# Editing a nanobody against an SMc04008-like protein

The target was an SMc04008-like domain-containing protein from Alphaproteobacteria, and the sequence used may represent just one domain. Its binding site was a largely helical surface, with hydrophobic side chains set among charged ones. All structures and binding outcomes here came from a prediction model, and none was measured.

Target sequence: MTPEIDDKTAAAAFRRLIKHLQHRTDAQNVDLMGLAGFCRNCLGDWVSEASSGTLDREAARHAVYGMPYAEFKARYQQPATAEQLARMDASVAKNRHREELLDEALDESFPASDPPSMTEPGSKD

Starting nanobody: QVQLQESGGGLVQAGGSLRLSCAASGSTSNIFYMGWYRQAPGKLRELVAAIDMDGIASYADSVKGRFTISRDNAKNTVYLQMNSLKAEDTAVYYCNAIGMEGLFLRRYWGQGTQVTVSS

Folding the sequences together gives this model.
Amino acid sequence: MTPEIDDKTAAAAFRRLIKHLQHRTDAQNVDLMGLAGFCRNCLGDWVSEASSGTLDREAARHAVYGMPYAEFKARYQQPATAEQLARMDASVAKNRHREELLDEALDESFPASDPPSMTEPGSKD
Amino acid sequence: QVQLQESGGGLVQAGGSLRLSCAASGSTSNIFYMGWYRQAPGKLRELVAAIDMDGIASYADSVKGRFTISRDNAKNTVYLQMNSLKAEDTAVYYCNAIGMEGLFLRRYWGQGTQVTVSS
């Protein structure tokens, strides 16, 4: 059973999330990607998309970082290590692509013929 | 929707040099990292080098001091300058990119280019 979170509660929780990430300047975007397959830039893009484009990518990133993204990079971003990059690559490979999610939703309505070849995007390595 | 095209592989004597290129096309404004992986027969694919949008480079320990990754923003191209090549550098080298496709991070691969170092 999944409780519903209303819009006001979700907005307040999201604002706490981005304030926390703004505080945790030691947490590199490469580490977030390695752990969970997304980073602060992803949150910015999600904000921009949810605004139907009234916040462009730069403005949405500014809101998530609490400063212009270029400034955050200059102050806090460290060069990634080979280990961080390898972990990021392995983590991002686990993200499902939109094409795979769409094909899964359609499978139960297909007739008894073979489906098209759509399993190649996001190939495993 | 990013396509990666490698070039520059080939046969070279130990101690020699090669320069690999990887041209990116498509939705390149959402790329966070580009780089190179390599895979020798019977071995796991391994990171060689990566470079972010600001030109900050990272290297595997095995290639530090011998390889240099760089980028040309006007051409959306990254280069791997490989100097002091050794037999153990023999592998297929793959260009790699990590970036946003829609709302999801995705990784992209080129087709690979063979580098063979003879002694």

Residues are numbered sequentially along each chain, without an antibody numbering scheme. The nanobody met the target with all three binding loops (CDR1, CDR2 and CDR3) and part of its framework. Each mutant was built on the best design so far, called the reference, and compared with it. Edits always refer to the binder.

## 1. Arg107→Val

The takeaway for Arg107→Val was that predicted binding improved. In CDR3, the arginine had formed a salt bridge with target Asp89 and touched Ala93. Valine gave up the bridge and packed against target Val92 and Ala93, while binder Tyr37 gained a hydrogen bond to Asp89. A compact hydrophobic group apparently suited this patch better than a long charged one. The mutant became the reference.

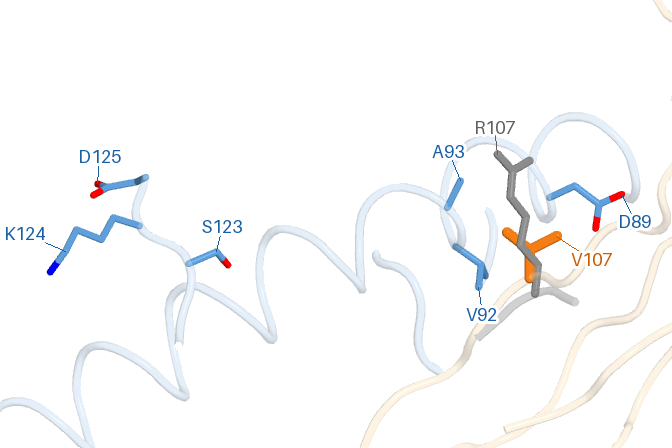
Arg107→Val beside target Asp89, Val92 and Ala93, with the old side chain in gray, the new one in orange and target residues in blue. The close-ups each come from a single predicted structure, whose polar contacts are dashed; the text follows the consensus of the predictions, so the two can differ.

## 2. Val107→Ile

When Val107→Ile was introduced, modelled binding strengthened. Isoleucine kept the contacts with target Val92 and Ala93 and also reached Asp89. Its extra carbon probably filled the space more completely, and the edit was kept.

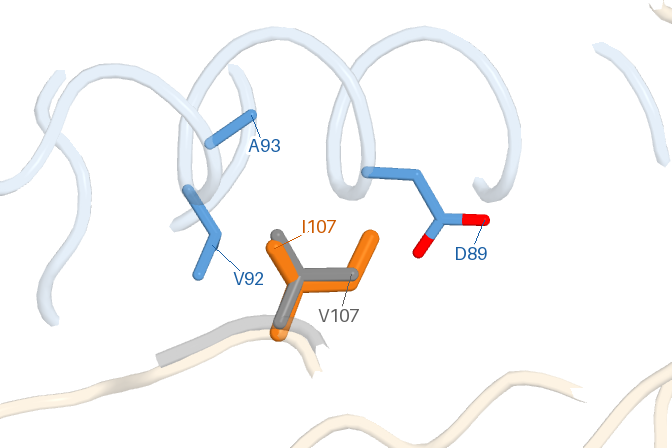
Val107→Ile with target Asp89, Val92 and Ala93.

## 3. Met53→Glu + Leu105→Ile

With Met53→Glu + Leu105→Ile, the reference was outperformed in predicted binding. Met53 in CDR2 had lacked a stable partner, whereas glutamate hydrogen-bonded to target Tyr69 and formed a salt bridge with Lys73. In CDR3, Ile105 retained leucine's packing against target Met33, Phe38, Cys42 and Val92, and its backbone hydrogen bond to Asn95. The new charge pair offered a plausible explanation, but neither edit was tested alone. Both were carried forward.

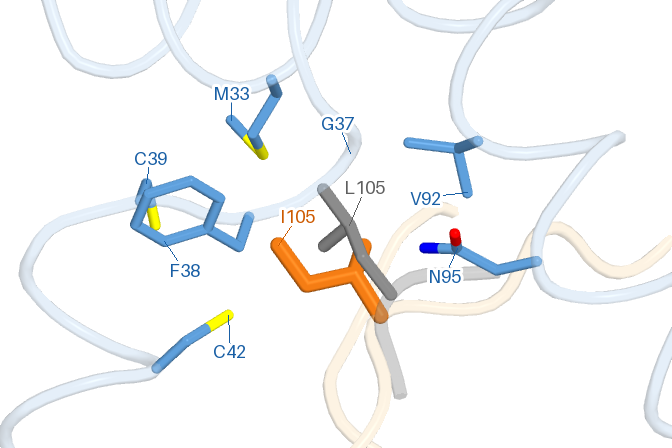
Leu105→Ile among target Met33, Phe38, Cys42, Val92 and Asn95.

## 4. Arg106→Ser

Computationally, the Arg106→Ser mutant bound less well than the reference. This CDR3 arginine had formed a salt bridge with target Glu99 and packed against Arg96, despite their like charges. Serine only grazed target Val92 and Arg96, and binder Asn30 lost contacts too. Arginine's reach and charge seemed to outweigh the nearby repulsion.

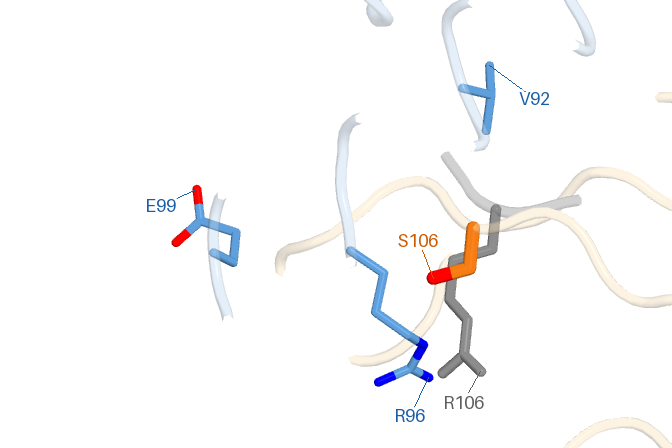
Arg106→Ser near target Val92, Arg96 and Glu99.

## 5. Asn30→Gly + Tyr59→His

For Asn30→Gly + Tyr59→His, predicted binding deteriorated. Asn30 in CDR1 had hydrogen-bonded to target Asp45 and Arg61 and leaned on Arg57, while glycine merely brushed Arg57. Position 59 in CDR2 hardly reached target Ala82 with either side chain. Binder Glu53 also lost Tyr69 and Lys73, so the cost could not be assigned to one position.

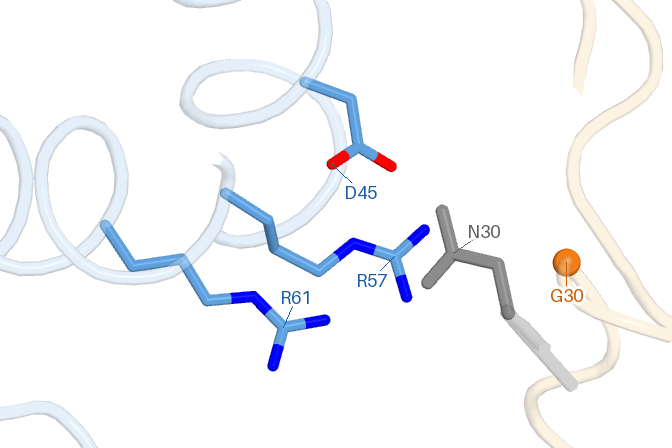
Asn30→Gly with target Asp45, Arg57 and Arg61.

## 6. Phe104→Tyr + Arg106→Met

Introducing Phe104→Tyr + Arg106→Met weakened modelled binding. Tyr104 in CDR3 rested on target Glu99, as phenylalanine had. Methionine still packed against target Arg96 and Glu99 but could not form a salt bridge. Together with the serine result, this suggested that length at 106 was no substitute for charge, though the second edit clouded the comparison.

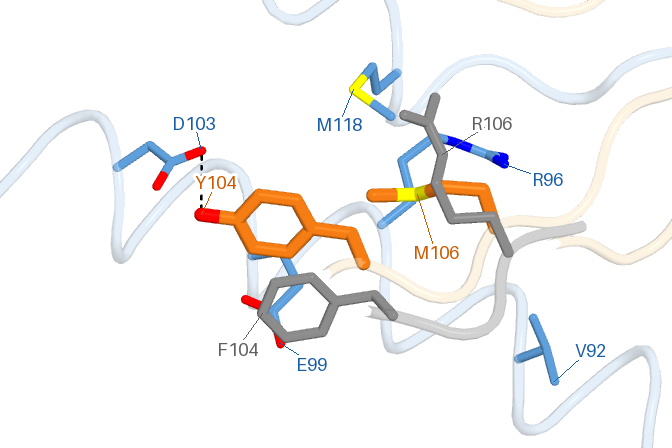
Phe104→Tyr + Arg106→Met near target Arg96 and Glu99.

## 7. Tyr59→Arg + Arg106→Tyr

Against Tyr59→Arg + Arg106→Tyr, the reference remained the better predicted binder by far. Arg59 found no lasting partner, and Tyr106 touched target Arg96 without engaging Glu99. Binder Asn30 also lost its hydrogen bonds to Asp45 and Arg61, gaining one to Arg57. The missing salt bridge at 106 again accompanied a decline, but the contacts did not explain why this one was so large.

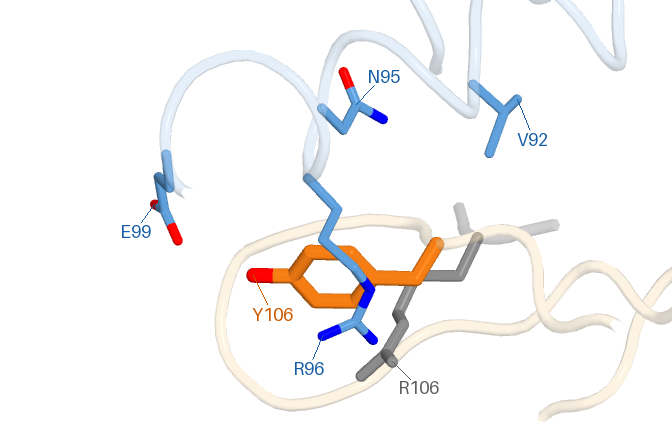
Arg106→Tyr beside target Arg96 and Glu99.

## 8. Leu103→Gly + Ile107→Leu

In the model, the Leu103→Gly + Ile107→Leu mutant bound comparably to the reference. In CDR3, glycine lost leucine's packing on target Trp46 and Glu49 but made backbone hydrogen bonds to both. Leu107 kept target Asp89 and Ala93 while losing Val92. The backbone at 103 may have mattered more than its side chain, although the edits could have offset each other. Neither was kept.

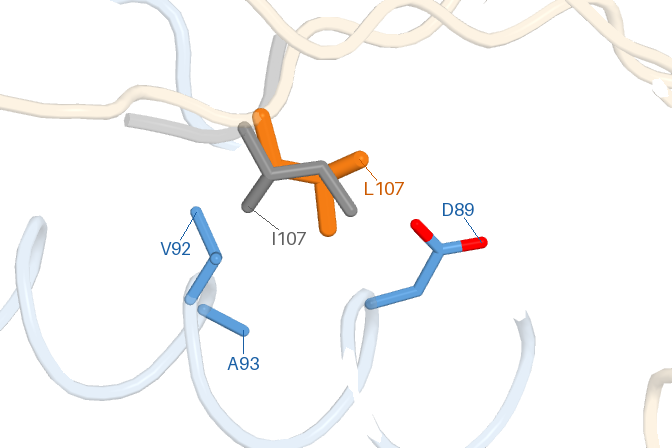
Ile107→Leu with target Asp89, Val92 and Ala93.

## 9. Ala50→Tyr + Ile107→Val

The verdict on Ala50→Tyr + Ile107→Val was a steep fall in predicted binding. Tyr50 in CDR2 touched target Leu85, as alanine had, but the binder shifted and its Tyr33 lost that leucine. Val107 no longer reached target Asp89. Valine had already trailed isoleucine there, and the large ring at 50 probably added to the loss by crowding a tight space.

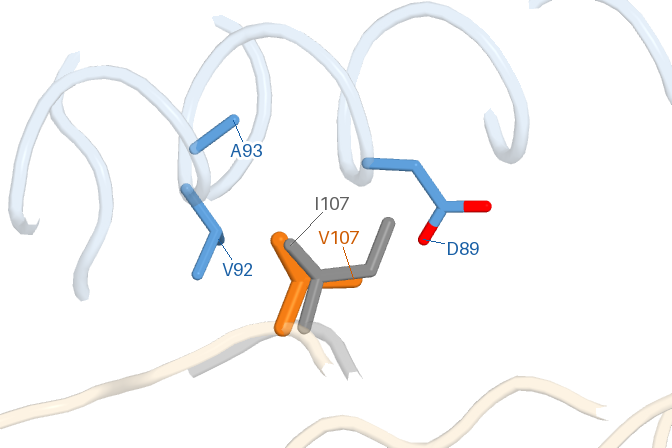
Ile107→Val with target Asp89, Val92 and Ala93.

## 10. Tyr33→Ile + Ile56→Val

When Tyr33→Ile + Ile56→Val was introduced, computed binding weakened. Tyr33 in CDR1 had spanned target Leu85 and Met88, but isoleucine reached only Met88. In CDR2, shortening Ile56 removed its contact with target Pro79. Both edits reduced hydrophobic coverage, so either could have contributed.

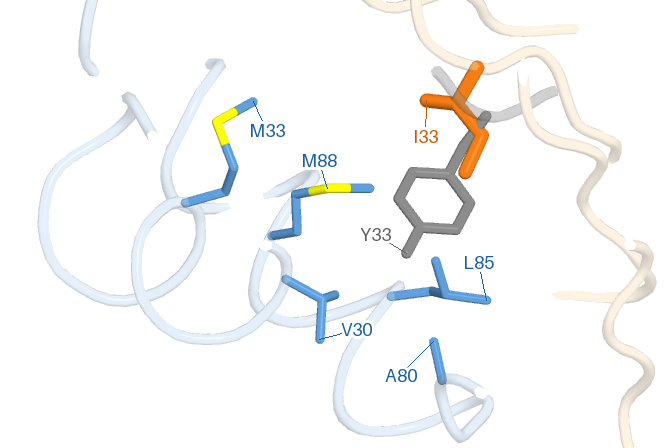
Tyr33→Ile near target Leu85 and Met88.

## 11. Asn30→Tyr

With Asn30→Tyr, the reference was matched in predicted binding and stayed in place. Tyrosine kept the packing on target Arg57 but lost the hydrogen bonds to Asp45 and Arg61. Binder Glu53 traded Tyr69 and Lys73 for a salt bridge with Arg61, and binder Phe32 and Ile105 gained packing. Asparagine's hydrogen bonds therefore looked replaceable.

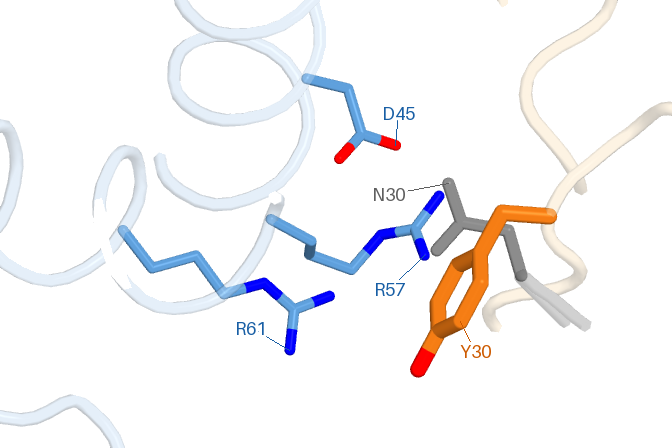
Asn30→Tyr with target Asp45, Arg57 and Arg61.

## 12. Ser29→Gln + Ile98→Phe

Computationally, the Ser29→Gln + Ile98→Phe mutant bound far worse than the reference. The backbone of Ser29 in CDR1 had hydrogen-bonded to target Arg57, and Ile98 in CDR3 had nestled against target Met88, Asp89 and Val92. The mutant could not be placed reliably, leaving no new contacts to interpret. Phenylalanine may have been too bulky for that space, but it was not tested alone.

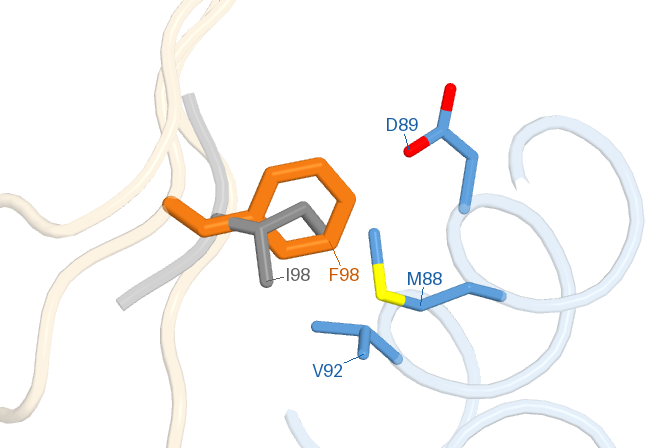
Ile98→Phe with target Met88, Asp89 and Val92.

## 13. Asp54→Glu + Leu103→Val

For Asp54→Glu + Leu103→Val, predicted binding held steady. Glu54 in CDR2 preserved the salt bridge with target Lys73. Val103 kept the packing on target Trp46 and Glu49 and the backbone hydrogen bond to Trp46. These conservative edits seemed to do the same jobs as the originals, and neither was adopted.

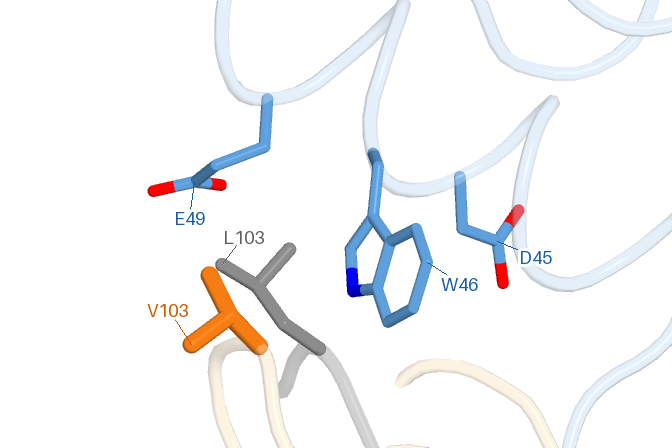
Leu103→Val beside target Trp46 and Glu49.

## 14. Ser29→Phe + Phe32→Tyr

Introducing Ser29→Phe + Phe32→Tyr improved modelled binding. Phe29 lost the backbone hydrogen bond to target Arg57 and made no consistent contact. Phe32 in CDR1 had packed on target Asn41, while tyrosine also reached Met33 and Cys42 and hydrogen-bonded to Asp45. Binder Glu53 now paired with Arg57 and Arg61, and binder Asp54 took over the hydrogen bond to Tyr69. Tyr32 was the likelier contributor, though it was not isolated. This mutant became the reference.

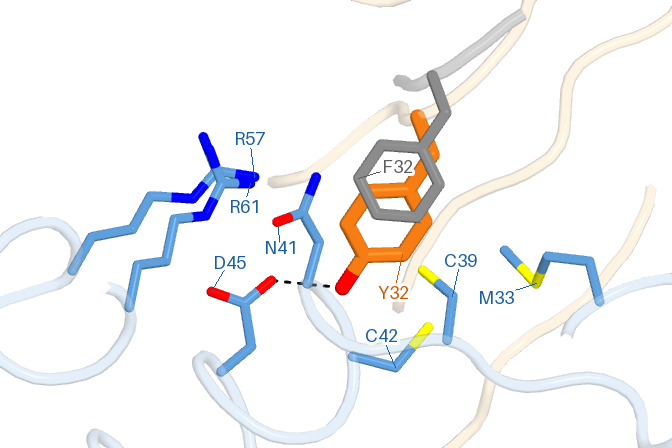
Phe32→Tyr among target Met33, Asn41, Cys42 and Asp45.

## 15. Glu53→Pro + Ile107→Arg

Against Glu53→Pro + Ile107→Arg, the reference was much the better predicted binder. No trustworthy arrangement of the complex emerged. Proline removed the charge that had paired with target Arg57 and Arg61, and may have distorted CDR2. Arginine undid the earlier hydrophobic gains beside target Val92 and Ala93. Their separate costs remained unknown.

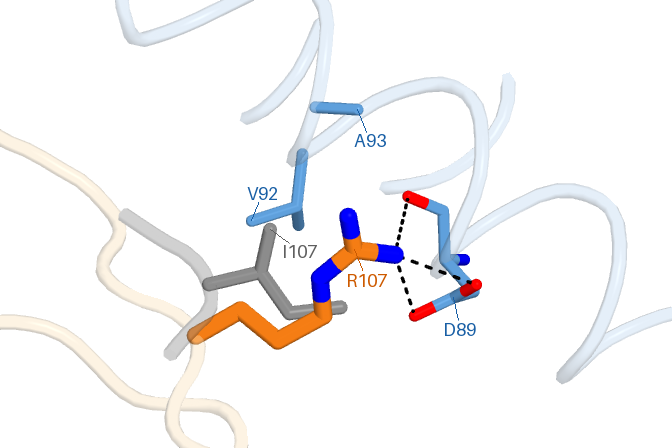
Ile107→Arg with target Asp89, Val92 and Ala93.

## 16. Ile105→Met

In the model, the Ile105→Met mutant bound far less well than the reference. Isoleucine had packed against target Phe38, Cys42 and Trp46. Methionine kept Cys42 and the backbone hydrogen bond to Asn95, but exchanged the aromatic partners for Met33 and Val92. The binder shifted, and its Tyr32 lost Cys42. Since leucine and isoleucine had both reached Phe38, this pocket seemed to prefer a branched side chain.

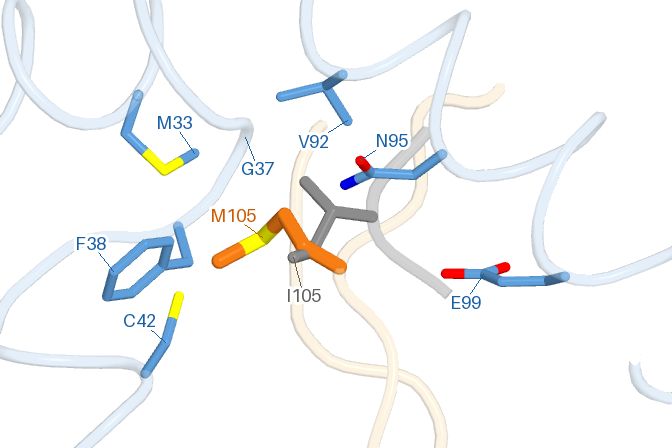
Ile105→Met among target Met33, Phe38, Cys42, Val92 and Asn95.

## 17. Ser58→Thr

The takeaway for Ser58→Thr was little change in predicted binding. In CDR2, threonine retained the hydrogen bond to the backbone of target Ala80 and added packing on Thr81 and Leu85. However, binder Asp52 lost its hydrogen bond to Gln77, and binder Glu53 its bridge to Arg57. Gains and losses may have cancelled, and serine stayed.

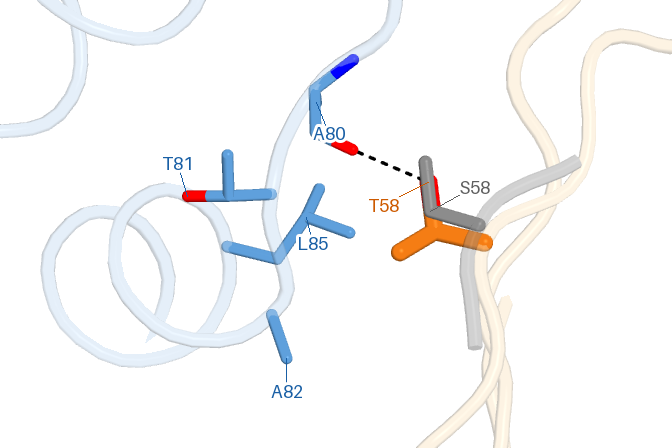
Ser58→Thr near target Ala80, Thr81 and Leu85.

## 18. Tyr32→Lys

When Tyr32→Lys was introduced, computed binding weakened. Lysine kept target Cys42 and formed a salt bridge with Asp45, but lost Met33 and Asn41 and brought its positive charge close to Arg61. The bridge apparently did not repay the lost ring packing and added repulsion, so tyrosine remained.

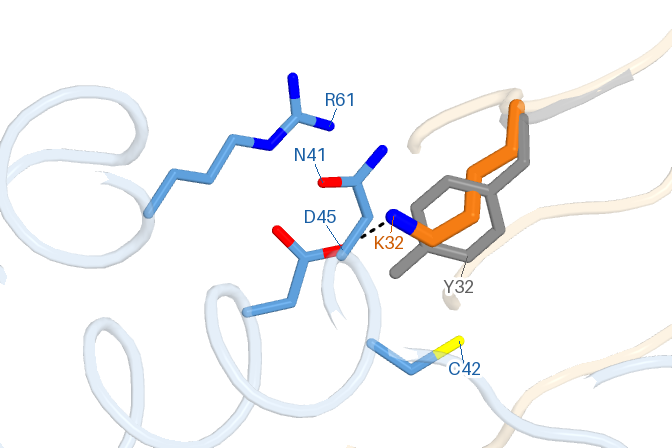
Tyr32→Lys with target Asn41, Cys42, Asp45 and Arg61, the old binder overlaid on the new pose.

## The resulting design

Mutant 14 was the best overall, carrying Ser29→Phe + Phe32→Tyr + Met53→Glu + Leu105→Ile + Arg107→Ile. It was predicted to bind far better than the starting nanobody, with a confidently modelled interface.

Final sequence: QVQLQESGGGLVQAGGSLRLSCAASGSTFNIYYMGWYRQAPGKLRELVAAIDEDGIASYADSVKGRFTISRDNAKNTVYLQMNSLKAEDTAVYYCNAIGMEGLFIRIYWGQGTQVTVSS

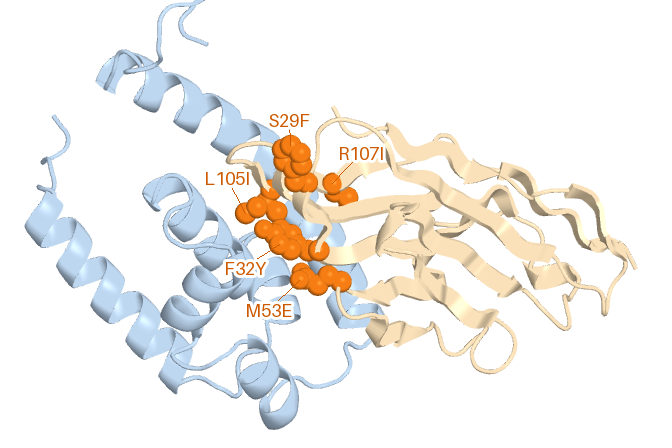
The whole final complex, with the target in pale blue, the binder in pale orange and side chains that differ from the start as orange spheres.

## What this target wants from a binder

The predictions favored branched hydrophobic side chains in CDR3: Ile98 against target Met88 and Val92, Ile105 against Phe38, Cys42 and Trp46, and Ile107 against Val92 and Ala93. In CDR1 they favored rings, with Tyr32 packing while hydrogen-bonding to target Asp45, and Tyr33 covering target Leu85 and Met88.

Around this core, the favored designs matched the target's charges. Binder Glu53 faced Arg57 and Arg61, an acidic residue at 54 faced Lys73, and binder Arg106 faced Glu99. Binder positions 30, 58 and 103 tolerated some variation.

The predictions argued against methionine at 105, lysine at 32, arginine at 107 and an uncharged residue at 106. Paired edits also cast doubt on large rings at 50 or 98 and proline at 53. At both 32 and 107, a well-fitting uncharged side chain was favored over one that made a salt bridge.